# Side-chain preferences of an antibody Fv against a ribonuclease P protein

The target is the ribonuclease P protein component from Geobacillus sp.

Target sequence: MKKKYRIKKNKEFQEVFQRGTSMANRQFVIYMLDRPEQPYFRIGLSVSKKLGKAVVRNRIKRYIRQVFLEMKDDIMPQKDYVIIARLPVAEMTYFEVKKSLLHVLRKAGALKRDIK

Starting Fv, numbered sequentially along each chain: VH: QVQLVESGGGVVRPGRSLRLSCAASGFTFSNYSMNWVRQAPGKGLEWVAYIKKPGDLIYYRDSVKGRFTISRDDSKNTLYLQMNSLRTEDTAVYYCARADINLDSNNYAFFYIAVWGLGTTVTVSS VL: DIVMTQSPLSLSVTPGEPASISCRSSQSLLDSFGYNLVDWYLQKPGHSPQLLIYLNSNRFSGVPDRFSGSGSGTEYTLKISRVEAEDVGVYYCMQNLQYPYTFGQGTKLEIK

All structures and changes in binding described here are predictions, not measurements.

## 1. VH F to W at position 111

Carrying F to W at VH position 111, the binder is predicted to bind less readily than the starting template. The swap enlarges an aromatic ring in CDR-H3, but neither version can be placed reliably on the target, so the cause is unclear.

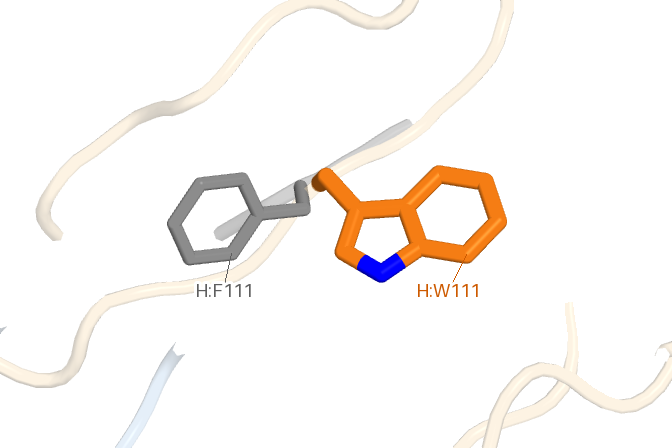
VH F to W at position 111, with the old side chain gray and the new orange; target residues, blue elsewhere, are too distant to appear. Only one of the repeated predictions is pictured each time, with dashes for its possible hydrogen bonds; a bond that most other predictions lack is treated as absent in the text.

## 2. VH K to L at position 53

If K to L is engineered at VH position 53, the target is expected to find the binder a looser partner. This CDR-H2 site trades a positive charge for a branched hydrocarbon, and the binding geometry remains uncertain.

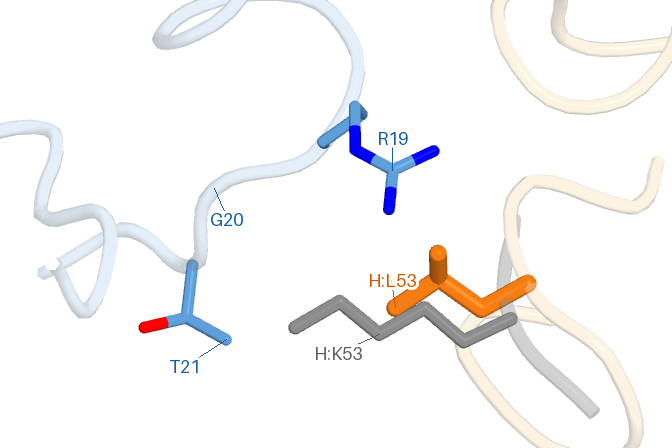
VH K to L at position 53, beside target R19, G20 and T21.

## 3. VH N to I at position 107

The complex bearing N to I at VH position 107 is likely looser than the template's. Losing a polar group from CDR-H3 may matter, although neither model offers dependable contacts to support this.

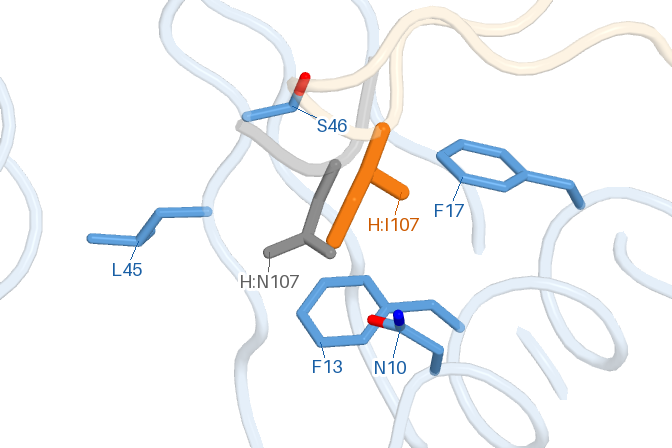
VH N to I at position 107, near target N10, F13 and S46.

## 4. VH Y to L at position 108

For Y to L at VH position 108, predicted affinity declines from the template. Leucine may be a poor substitute for a flat ring in CDR-H3, but both complexes are too uncertain to tell.

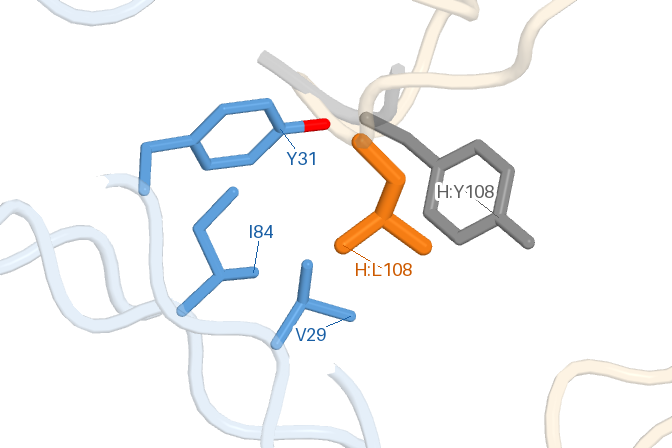
VH Y to L at position 108, overlaid near target V29, Y31 and I84.

## 5. VH I to L at position 101

In terms of predicted binding, I to L at VH position 101 is a step backward. Only the branching of this CDR-H3 side chain changes, which suggests sensitivity to shape, though neither version docks convincingly. The starting design remains the template.

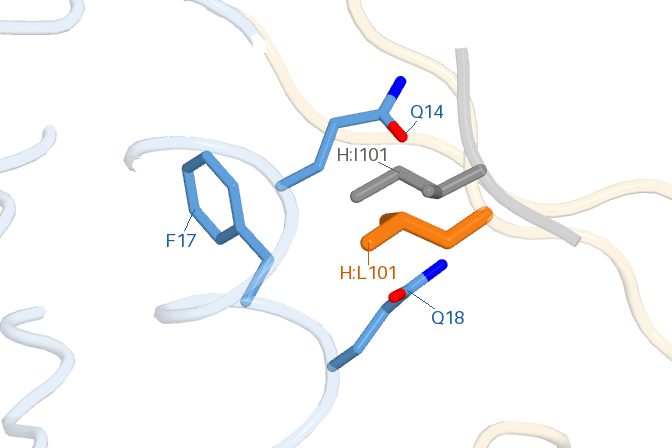
VH I to L at position 101, beside target Q14, F17 and Q18.

## 6. VH Y to F at position 108

Against the template, Y to F at VH position 108 likely wins on binding by a wide margin. A well-defined complex now appears, in which VH F108 rests against target S48 and I84 and hydrogen bonds through its backbone to target S46. The swap removes only a hydroxyl, which plausibly was costly to bury beside a nonpolar side chain. This mutant becomes the template.

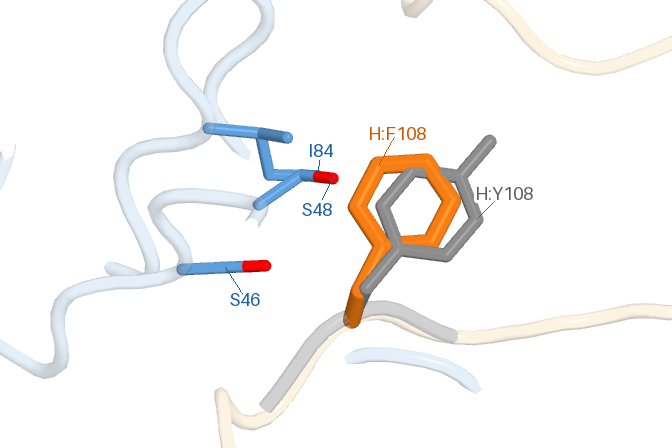
VH Y to F at position 108, with target S46, S48 and I84.

## 7. VH K to A at position 53

With K to A at VH position 53, the binder is predicted to bind more readily. The lysine only grazes target R19; the alanine lightly meets target Q18 and R19, while neighbouring VH K52 gains a hydrogen bond to the target Q18 backbone. Removing a positive charge near arginine may help, but leucine also removed it and fared worse in the earlier template, so small size probably matters too. The swap is carried forward.

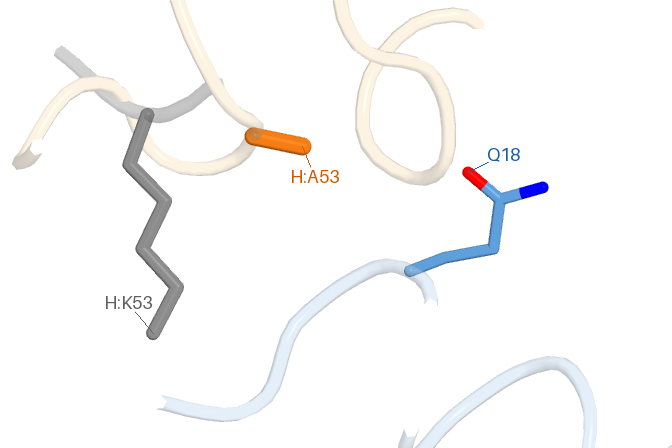
VH K to A at position 53, overlaid beside target Q18.

## 8. VH F to I at position 108

If F to I is introduced at VH position 108, the binder is expected to be a far looser partner. The template's ring lies against target S48 and I84, whereas the mutant has no reliable placement. Together with the leucine result, this suggests that the site needs an aromatic shape as well as hydrophobicity.

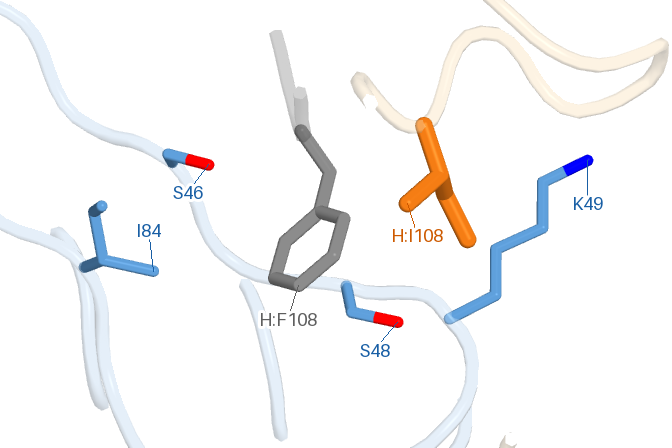
VH F to I at position 108, overlaid near target S46, S48 and I84.

## 9. VL F to V at position 33

The complex formed with F to V at VL position 33 is likely looser than the template's. In CDR-L1, phenylalanine nestles against target V29, I84, A85 and R86. Valine merely brushes the last three and some nearby residues, apparently too short to fill the space. VH L103 gains contact with target N10, but VH K52 loses its hydrogen bond to the target G20 backbone.

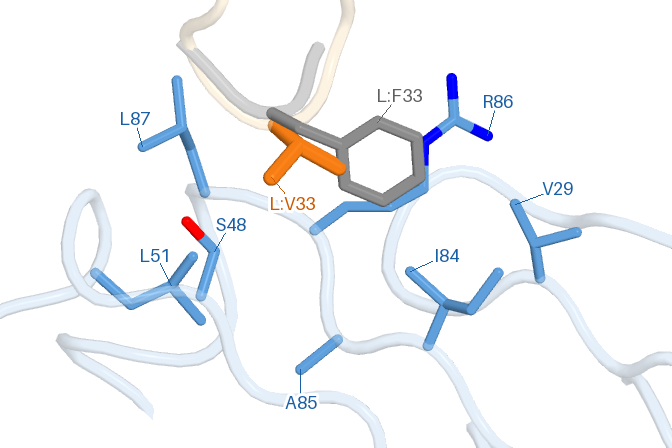
VL F to V at position 33, near target V29, I84, A85 and R86.

## 10. VL F to D at position 33

For F to D at VL position 33, computed affinity falls steeply from the template. No credible arrangement remains once the ring that covered target V29, I84, A85 and R86 is gone. Despite the nearby arginine, this largely nonpolar patch probably cannot repay the cost of stripping water from a carboxylate.

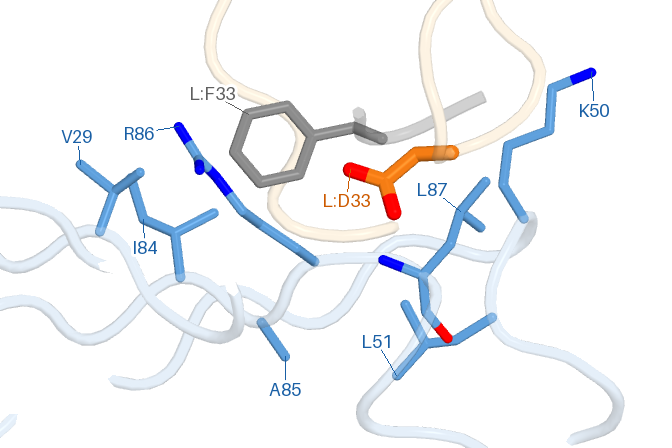
VL F to D at position 33, overlaid near target V29, I84 and R86.

## 11. VH A to S at position 109

In modelled binding, A to S at VH position 109 is a large step backward. The CDR-H3 alanine sits against target F17, and with serine the complex becomes ill-defined. A hydroxyl pressed against that ring may lack a hydrogen-bonding partner.

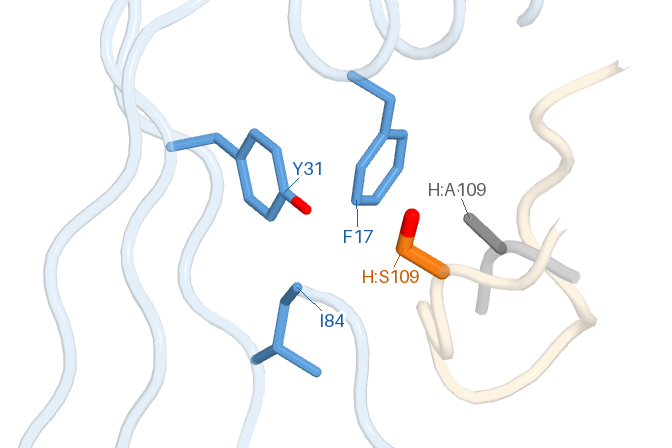
VH A to S at position 109, overlaid near target F17, Y31 and I84.

## 12. VH I to S at position 101

Against the template, I to S at VH position 101 likely loses heavily on binding. Isoleucine leans on target F17 and Q18, while the serine mutant cannot be positioned with confidence. Since leucine also fared worse, both nonpolar bulk and its exact shape appear to count.

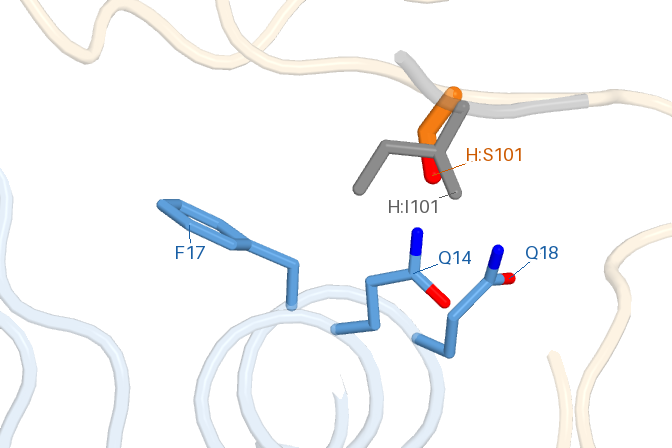
VH I to S at position 101, overlaid beside target Q14, F17 and Q18.

## 13. VH A to L at position 109

Given A to L at VH position 109, the binder is predicted to bind far less readily. Alanine's contact with target F17 gives way to an uncertain complex, even though leucine is also nonpolar. Read alongside serine, this suggests a tight space with room for little more than a methyl group.

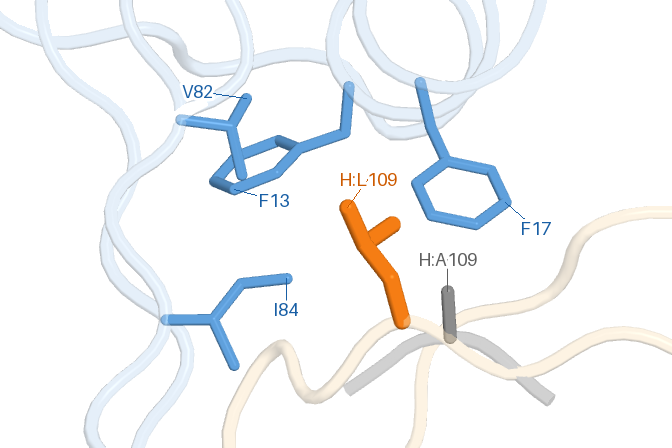
VH A to L at position 109, among target F13, F17, V82 and I84.

## 14. VH P to E at position 54

If P to E is built in at VH position 54, the target is expected to find the binder a much looser partner. Proline only skims target R19, so direct contact does not explain why the mutant loses its defined placement. Proline's rigid backbone may instead hold CDR-H2 in a useful shape.

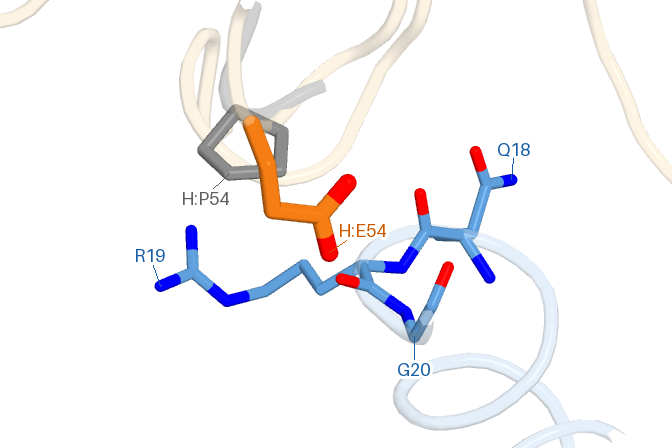
VH P to E at position 54, overlaid near target Q18, R19 and G20.

## 15. VH N to K at position 107

The complex bearing N to K at VH position 107 is likely far tighter than the template's. Lysine keeps asparagine's contact with target F13 and its backbone hydrogen bond to target S46, and adds a hydrogen bond to target N10. VH L103 also comes to rest on that asparagine. A long hydrocarbon stem with a polar tip seems to serve both packing and hydrogen bonding, which isoleucine's side chain could not. This mutant becomes the template.

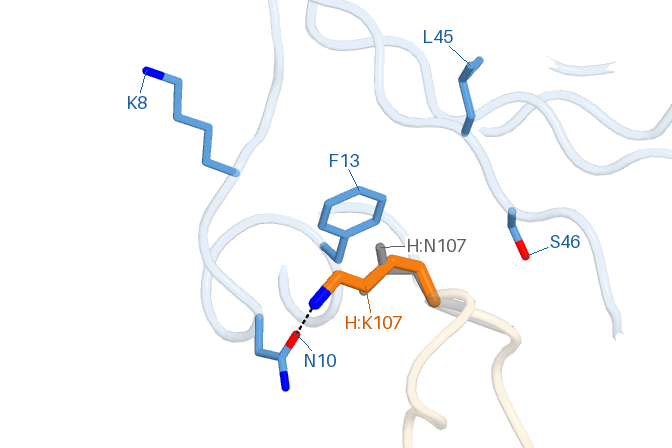
VH N to K at position 107, with target N10, F13 and S46.

## 16. VH K to Q at position 52

For K to Q at VH position 52, predicted affinity drops sharply from the template. This CDR-H2 lysine hydrogen bonds to the backbone of target Q18 and G20, and without it no trustworthy complex emerges. Shorter, neutral glutamine is presumably less able to bridge those carbonyls.

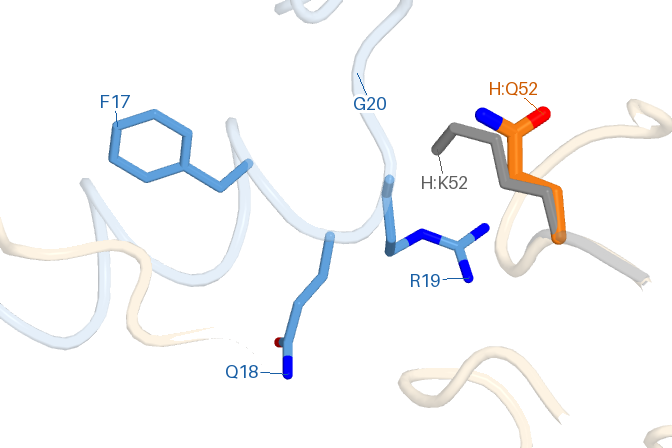
VH K to Q at position 52, overlaid near target Q18, R19 and G20.

## 17. VL S to K at position 32

In terms of expected binding, S to K at VL position 32 is a step backward. The CDR-L1 serine touches and hydrogen bonds to target R86, and its backbone pairs with that of target L87. Lysine still lies against the arginine but loses both bonds and brings like charges together, which probably explains the decline.

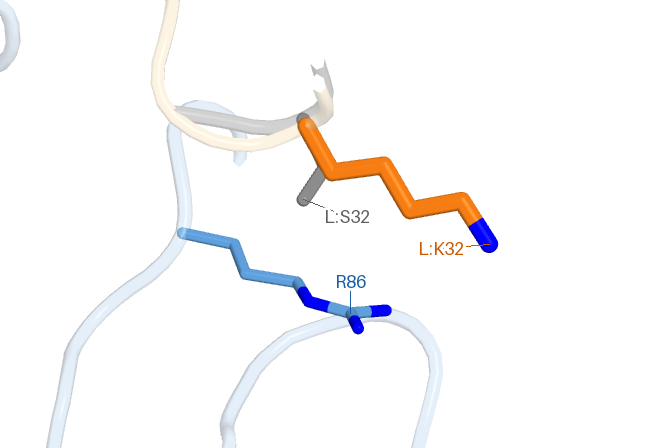
VL S to K at position 32, beside target R86.

## What the target wants from a binder

The best design of the series carries three VH swaps: K to A at position 53, N to K at position 107 and Y to F at position 108. It is predicted to bind far better than the start, through a confidently modelled interface.

Final sequence: VH: QVQLVESGGGVVRPGRSLRLSCAASGFTFSNYSMNWVRQAPGKGLEWVAYIKAPGDLIYYRDSVKGRFTISRDDSKNTLYLQMNSLRTEDTAVYYCARADINLDSNKFAFFYIAVWGLGTTVTVSS VL: DIVMTQSPLSLSVTPGEPASISCRSSQSLLDSFGYNLVDWYLQKPGHSPQLLIYLNSNRFSGVPDRFSGSGSGTEYTLKISRVEAEDVGVYYCMQNLQYPYTFGQGTKLEIK

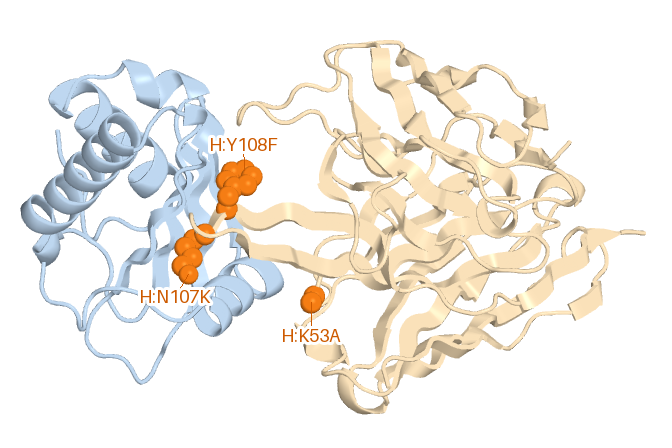
The final complex, with the target pale blue, the binder pale orange and side chains that differ from the start as orange spheres.

The predictions favor a closely fitted, mostly nonpolar CDR-H3. VH I101, L103, A109 and F111 gather around target F17, with isoleucine preferred at 101, a small methyl group at 109 and phenylalanine over tryptophan at 111. VH position 108 suits an aromatic ring without a hydroxyl against target S48 and I84, and VH position 107 suits a long hydrogen-bond donor that lies on target F13 and reaches N10.

In CDR-H2, they favor VH K52 to engage the target backbone at Q18 and G20, followed by a small residue at 53 and proline at 54. In CDR-L1, they favor VL S32 for hydrogen bonds with target R86 and L87, and VL F33 to cover the patch around target V29 and I84. VL Y35 hydrogen bonds to target S48, although no mutant tests it.

The swaps to avoid, by these predictions, are those that put polar groups on the nonpolar patches, replace contacting rings with branched side chains, crowd VH position 109, remove VH K52 or P54, or bring positive charge beside target R86.